Biochemist: The surface in question is a patch of helices, strands and loops on a helix-turn-helix transcriptional regulator from Gluconobacter, and the binder is an antibody Fv.

The target sequence: MGEALEQLLTAQEVADKLRTTPSNLYRKIKAGKFPAPIQLSIRCVRWRESDVVEWLNNLPTSVPSEADLELA

The starting Fv: VH: QVQLVQSGAEVKKPGSSVKVSCKASGGNFDDYIIHWVRQAPGQGLEWMGGILPIFDRTDYNQRFKGRVTITADESTSTAYMELSSLRSEDTAVYYCARDDDITEYEHGFDYWGQGTLVTVSS VL: DIVMTQTPLSLSVTPGQPASISCRSSQSLLGSDGNNLLHWYLQKPGQSPQLLIYFASNRYSGVPDRFSGSGSGTDFTLKISRVEAEDVGVYYCMQTFTITITFGQGTKLEIK

Predicted structure:
Amino acid sequence: MGEALEQLLTAQEVADKLRTTPSNLYRKIKAGKFPAPIQLSIRCVRWRESDVVEWLNNLPTSVPSEADLELA
Amino acid sequence: QVQLVQSGAEVKKPGSSVKVSCKASGGNFDDYIIHWVRQAPGQGLEWMGGILPIFDRTDYNQRFKGRVTITADESTSTAYMELSSLRSEDTAVYYCARDDDITEYEHGFDYWGQGTLVTVSS
Amino acid sequence: DIVMTQTPLSLSVTPGQPASISCRSSQSLLGSDGNNLLHWYLQKPGQSPQLLIYFASNRYSGVPDRFSGSGSGTDFTLKISRVEAEDVGVYYCMQTFTITITFGQGTKLEIK
């Protein structure tokens, strides 16, 4: 079947989807905890939607480990 | 309250370099762009370039490429502009200015430094 | 580079009268989000530039409502409904549509 065009997202669009702020996203990127954007210029950063979705799909669930349960 | 404070006036000889500093207070230094704009005596405004500190990304006006270097030190919230191979026509007031937000909600350059006069004379 | 052309380059106005300044760009400044990436500044004598209008028509915080901006695409106008003595200075339009940011030549406003 046909392929949809890859959507590029602004920092605000990403933040809205994740219910956070652009500043928080930038902090995560600096910490290595979120995909780096495509840097088109100092005034233009974008994310591929697929990169954001991949990041979300690879997040661990908050399930206590056996070690965590033993510490409780 | 955002404030941009620049280093003091400088007198330079042709062929030398000058480095102007711009210390920011208020807000998150990493999150906004610092631009450099100059104004020769009696003339208009000319954009030189800018830096986005969080990604260490710079863009330059091609008229200055090769002579301008813009850097930032996040630990001191300070941006720097260095202009090399100075000529008499580089005599100008040099401003730093903040681009409010890189999130597409920018409001133009909302805060400006006080300006730094650089005089190039033999 | 986008060329920004201001008219007039000089303006002498009686206090209390209106003033109008035009800015034309060599190409459209209308962004994909529907915002015109055109901004207006005032540089009062001996001072740094100060932001008046962003996105063609939005007044920046603290700017008196006698200042208004309009236009879209390539043609933009700054209006002052009643000029006051404190409005003296040089007005610049600035575009942020392209990577290389450019300003108009400036319009000097004087009181006569």

Structural biologist: HC and LC mark the binder's heavy and light chains, each numbered sequentially rather than by an antibody scheme. Every structure and outcome here is computed, with no experimental measurement behind it.

Biochemist: What happens with HC D to G at position 100 and E to S at position 104?

Structural biologist: The design is about level with the parent sequence in silico, so neither swap is kept. Both remove acidic side chains from CDR-H3, and neither new residue makes a consistent target contact. The starting Fv has no reliable predicted placement to compare against.

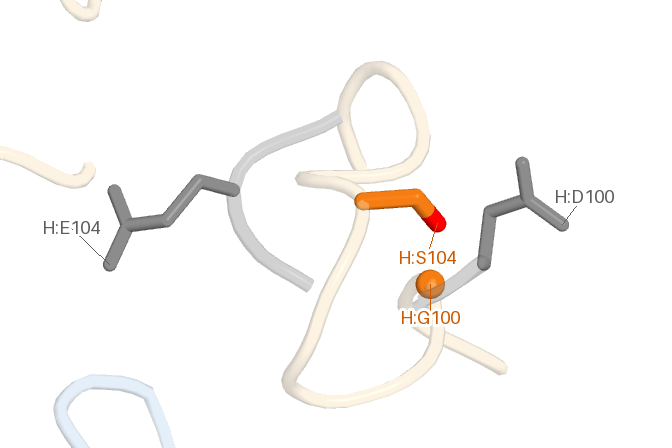
HC D to G at position 100 and E to S at position 104, with old side chains gray and new ones orange; target residues, blue in close-ups, are too distant to appear here. In every panel, a dashed line is a polar contact in that particular model; the text goes by what most predictions agree on, which may be fewer bonds.

Biochemist: And HC H to D at position 35, with D to L at position 59?

Structural biologist: That pair underperforms in silico. CDR-H1 gains an acid while CDR-H2 trades one for a hydrophobic side chain. Neither version docks convincingly, so contacts cannot explain the drop.

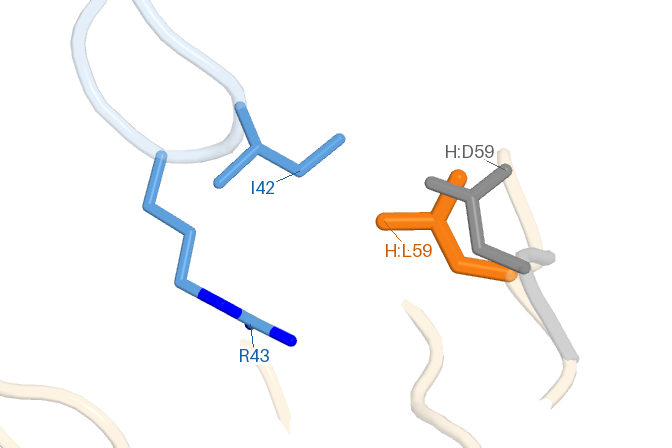
HC D to L at position 59, with target I42 and R43.

Biochemist: What about HC D to W at position 99 and T to F at position 103?

Structural biologist: In silico, it roughly ties with the parent sequence, which stays. Two large aromatics in CDR-H3 offer more surface to bury, but the placement remains uncertain.

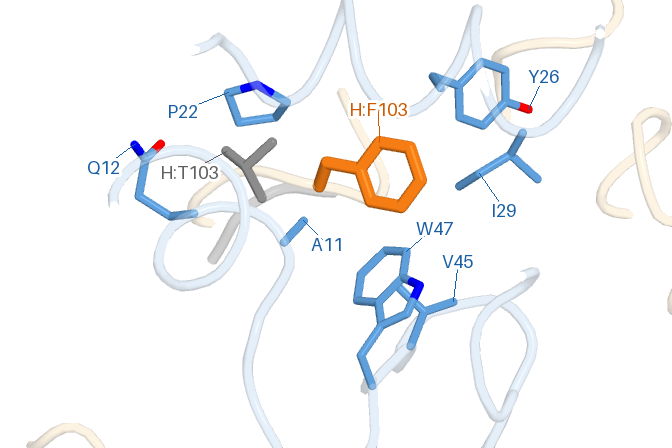
HC T to F at position 103, with target residues including Q12, P22 and Y26.

Biochemist: How does HC H to K at position 35 fare alone?

Structural biologist: It underperforms in silico. A flexible, positive side chain replaces the ring in CDR-H1, again with no trustworthy contacts to interpret. Both charges have now fared worse here, though only lysine is tested in isolation.

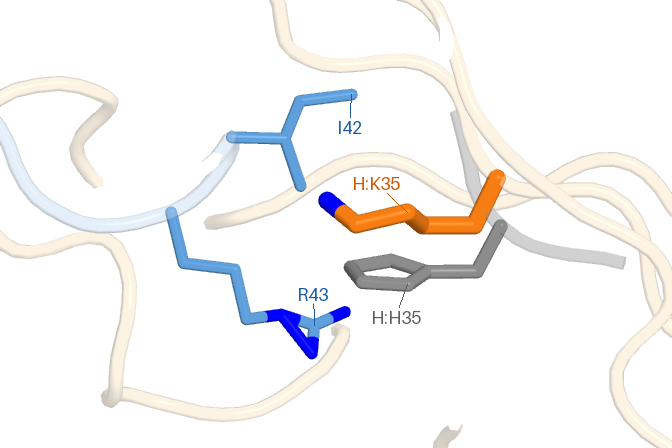
HC H to K at position 35, with target I42 and R43.

Biochemist: And HC D to S at position 99, with Y to G at position 105?

Structural biologist: There is little change in silico, and neither swap is kept. Taking a charge and an aromatic ring out of CDR-H3 leaves the docking unresolved.

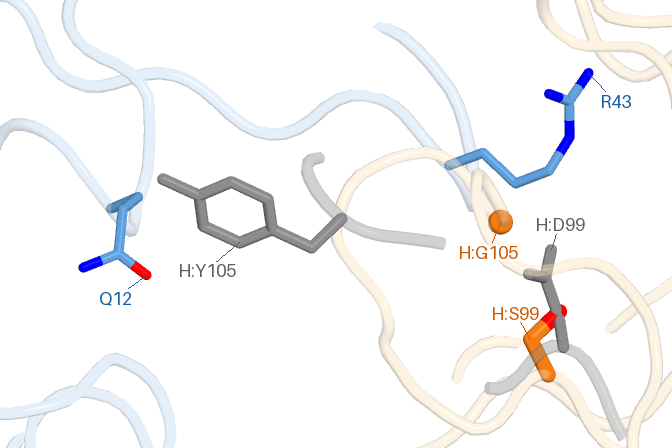
HC D to S at position 99 and Y to G at position 105, with target Q12 and R43.

Biochemist: What about HC R to G at position 57 and D to E at position 99?

Structural biologist: This design outperforms by a wide margin in silico and becomes the parent sequence. The Fv now takes a defined position. HC G57 in CDR-H2 grazes target Q39 and I42, while HC E99 in CDR-H3 rests against target R43. Glycine may make room, and glutamate's extra carbon may help it reach the positive arginine, but neither swap can be credited alone.

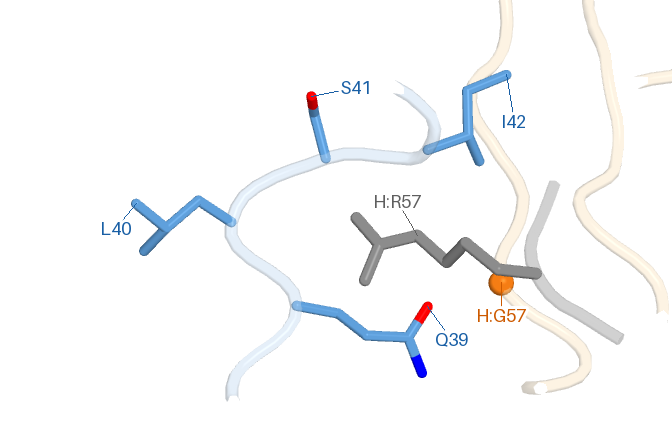
HC R to G at position 57, with target Q39, L40, S41 and I42.

Biochemist: What comes of HC I to L at position 33 and T to P at position 58?

Structural biologist: It underperforms badly in silico. In the parent sequence, HC I33 in CDR-H1 sits against target I42 and R43, and HC T58 brushes that same isoleucine. With the swaps, the defined placement is lost. Leucine's different branching could spoil the fit, or proline could distort CDR-H2.

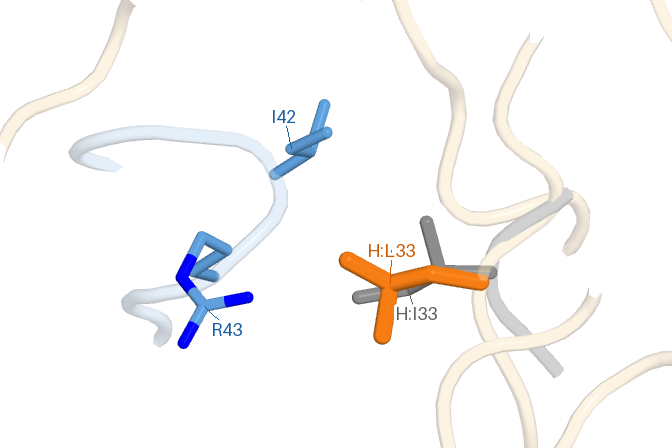
HC I to L at position 33, with target I42 and R43.

Biochemist: And HC I to M at position 51, with LC I to W at position 99?

Structural biologist: Together they underperform in silico. HC position 51 only skims target I42 either way. In CDR-L3, LC I99 lies against target S41 and makes a backbone hydrogen bond to target R43. Tryptophan contacts target L40 and S41 and hydrogen bonds to the serine, but the arginine bond disappears, as does HC D31's contact with target Y26. The bulky ring may shift the Fv at a net cost.

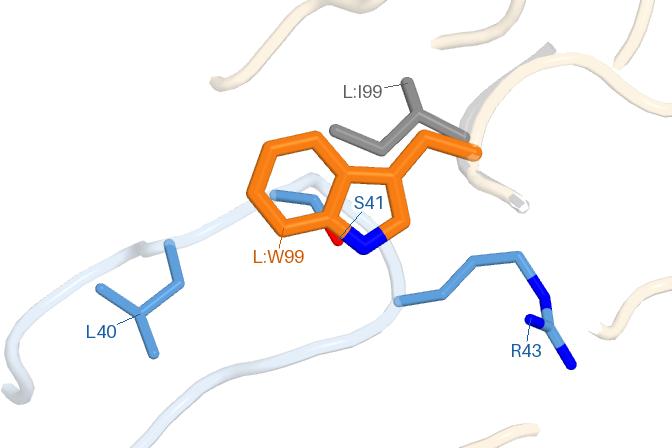
LC I to W at position 99, with target L40, S41 and R43.

Biochemist: How about HC G to M at position 57 and I to G at position 102?

Structural biologist: The design underperforms the parent sequence in silico. Methionine makes fuller contact than glycine, covering target Q39, S41 and I42. In CDR-H3, however, HC I102's packing against target P22 and Y26 vanishes, and HC T103 leaves target S23. Losing the hydrophobic contact with those two rings plausibly outweighs anything methionine adds.

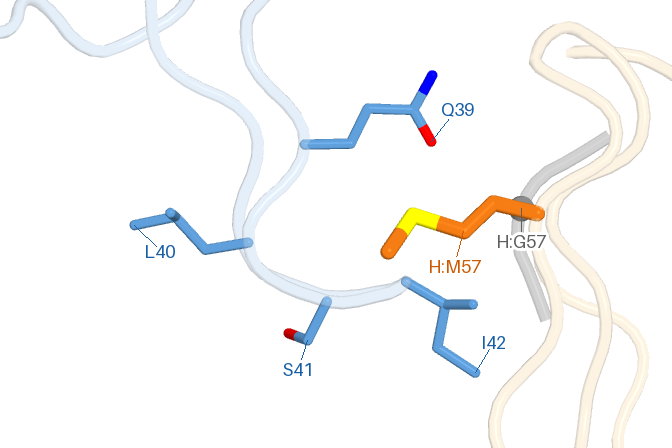
HC G to M at position 57, with target Q39, L40, S41 and I42.

Biochemist: What does LC D to N at position 33 do?

Structural biologist: It comes out about even in silico and is not carried forward. This CDR-L1 position has no persistent target contact, charged or neutral. Elsewhere, HC D31 gains a hydrogen bond to target S23, while HC D59 and T103 lose their packing against target S41 and S23, respectively.

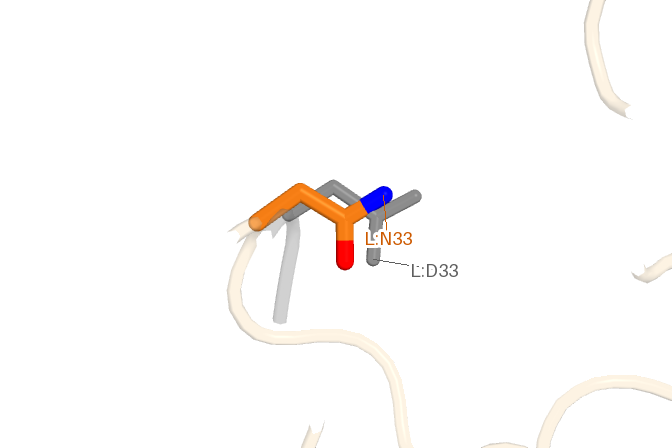
LC D to N at position 33, with no target residue near enough to draw.

Biochemist: And HC G to L at position 50, with LC T to W at position 96?

Structural biologist: In silico, that underperforms severely. HC G50 in CDR-H2 lightly touches target I42, and LC T96 in CDR-L3 does the same to target R43. With both enlarged, the Fv has no dependable placement, suggesting that at least one site lacks room.

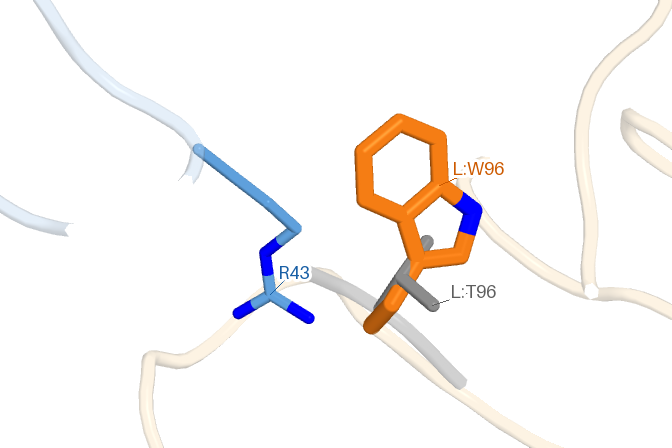
LC T to W at position 96, overlaid on the parent sequence's pose, with target R43.

Biochemist: What about HC E to R at position 106 and LC L to E at position 37?

Structural biologist: The pair outperforms in silico, and both swaps join the parent sequence. Neither old residue engages the target steadily. Now LC E37 in CDR-L1 forms a salt bridge with target R43, while HC R106 in CDR-H3 lies against that arginine and hydrogen bonds to its backbone. This brings two positive charges close, which nearby glutamates may offset. HC D101 and E104 also gain contacts with target Y26 and Q12, respectively, while HC D31 and T103 lose theirs with target Y26 and S23. The swaps' contributions cannot be separated.

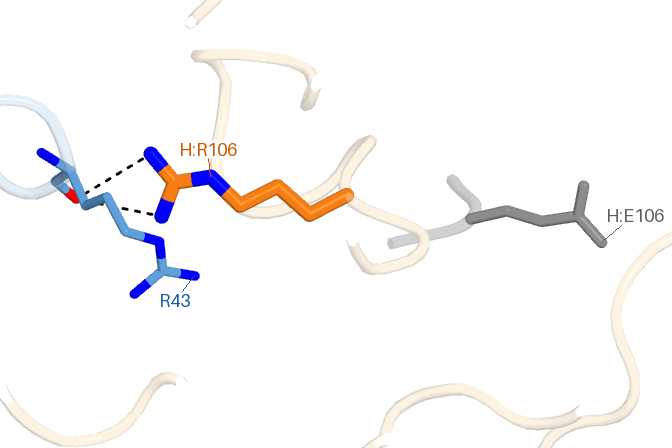
HC E to R at position 106, with target R43.

Biochemist: How do HC F to Q at position 55 and R to D at position 106 fare?

Structural biologist: They underperform heavily in silico. HC F55 in CDR-H2 nestles among target Y26, I29, P37 and Q39, with a backbone hydrogen bond to the last. Polar glutamine probably suits that largely hydrophobic patch poorly, and aspartate lacks HC R106's reach toward the backbone of target R43. Either could explain why the docking becomes uncertain.

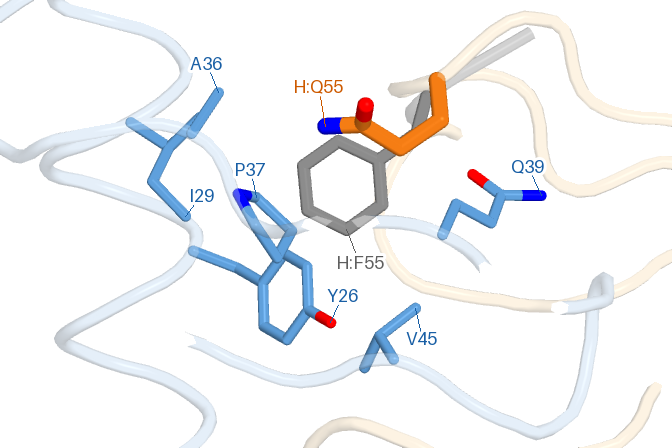
HC F to Q at position 55, with target residues including Y26, I29, P37 and Q39.

Biochemist: And HC D to M at position 59, with E to N at position 104?

Structural biologist: This design also underperforms sharply in silico. HC D59 contacts target S41 and I42 and hydrogen bonds to the isoleucine's backbone, while HC E104 leans on target Q12. No reliable placement survives the swaps. Methionine is a poor substitute for a carboxylate as a hydrogen bond acceptor, though the CDR-H3 swap may matter too.

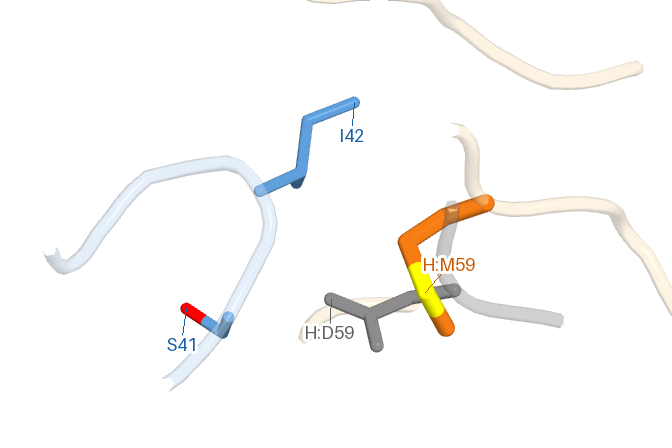
HC D to M at position 59, with target S41 and I42.

Biochemist: What about HC D to I at position 59 and I to K at position 102?

Structural biologist: It underperforms by a large margin in silico. HC I59 still touches target I42, but loses the backbone hydrogen bond and the contact with target S41. HC K102 still lies against target P22 and Y26, now bringing a charge to those rings, and HC D31 regains target Y26. All three designs replacing HC D59 with a hydrophobic residue fare worse, which suggests its polar group matters, although each carries a second swap.

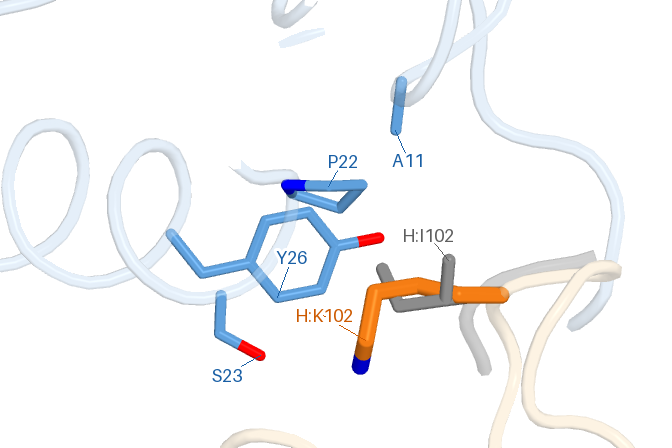
HC I to K at position 102, with target A11, P22, S23 and Y26.

Biochemist: What does HC T to E at position 103 do?

Structural biologist: It outperforms in silico and enters the parent sequence. Threonine makes no stable target contact here, whereas the longer, negative glutamate forms a salt bridge with target R46. HC E104 also gains a hydrogen bond to the backbone of target Q12, and HC Y105 settles against target P22. The gain belongs to this one swap, perhaps because the bridge steadies CDR-H3.

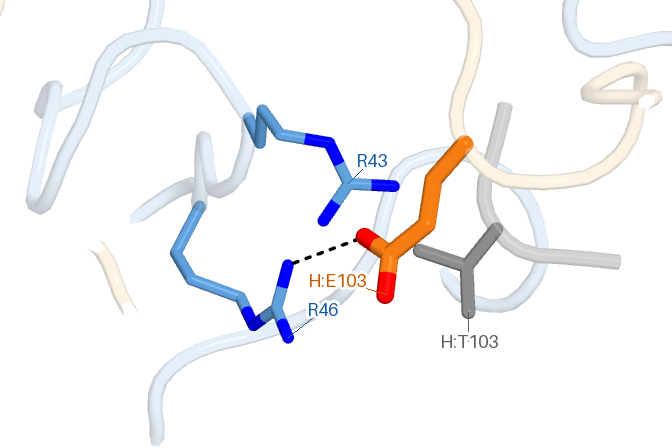
HC T to E at position 103, with target R43 and R46.

Biochemist: And HC G to R at position 57, with E to D at position 99?

Structural biologist: Restoring those starting residues underperforms greatly in silico. HC R57 presses against target Q39 and I42, which glycine only grazes, and hydrogen bonds to the glutamine's backbone. HC D99 keeps the salt bridge that glutamate now makes with target R43, but loses the packing. Meanwhile, HC F55 and E104 lose their hydrogen bonds to target Q39 and Q12, and HC Y105 leaves target P22. The bulkier arginine, the shorter acid or both may pull the loops out of alignment.

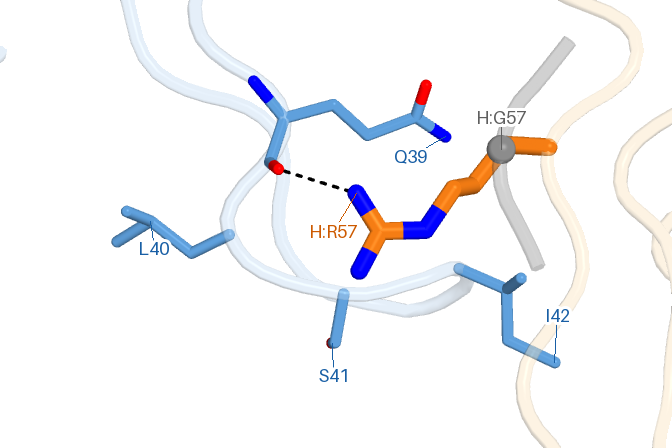
HC G to R at position 57, with target Q39, L40, S41 and I42.

Biochemist: Which design is best overall?

Structural biologist: The one carrying HC G57, E99, E103 and R106 with LC E37. It far outperforms the start in silico, though confidence in its predicted interface is only moderate.

Its sequence: VH: QVQLVQSGAEVKKPGSSVKVSCKASGGNFDDYIIHWVRQAPGQGLEWMGGILPIFDGTDYNQRFKGRVTITADESTSTAYMELSSLRSEDTAVYYCAREDDIEEYRHGFDYWGQGTLVTVSS VL: DIVMTQTPLSLSVTPGQPASISCRSSQSLLGSDGNNELHWYLQKPGQSPQLLIYFASNRYSGVPDRFSGSGSGTDFTLKISRVEAEDVGVYYCMQTFTITITFGQGTKLEIK

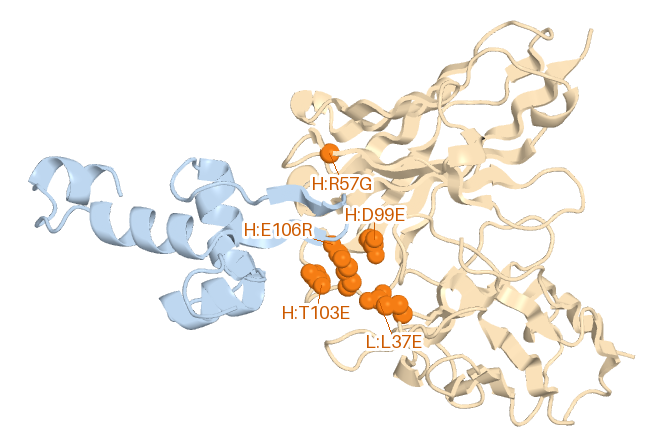
The whole final complex, with the target pale blue, the binder pale orange and side chains that differ from the start as orange spheres.

Biochemist: So what does this target want from a binder?

Structural biologist: The predictions favor acids that reach its basic residues: HC E99 and LC E37 at target R43, HC E103 at target R46, and the unchanged HC D31 at target K30. Alongside those acids, HC R106 can bond to the backbone of target R43 despite their shared charge.

They also favor hydrophobic side chains around target Y26, with aromatic HC F55 toward target I29 and P37, and aliphatic HC I102 toward target P22. Around target I42, they favor HC I33 for packing, HC D59 for a hydrogen bond to the backbone, and glycine at HC position 57.

They disfavor added bulk at HC positions 50 and 57 and LC positions 96 and 99, hydrophobic replacements for HC D59, and loss of hydrophobic character at HC positions 55 and 102. Those cautions come from paired swaps, so each individual preference remains an inference.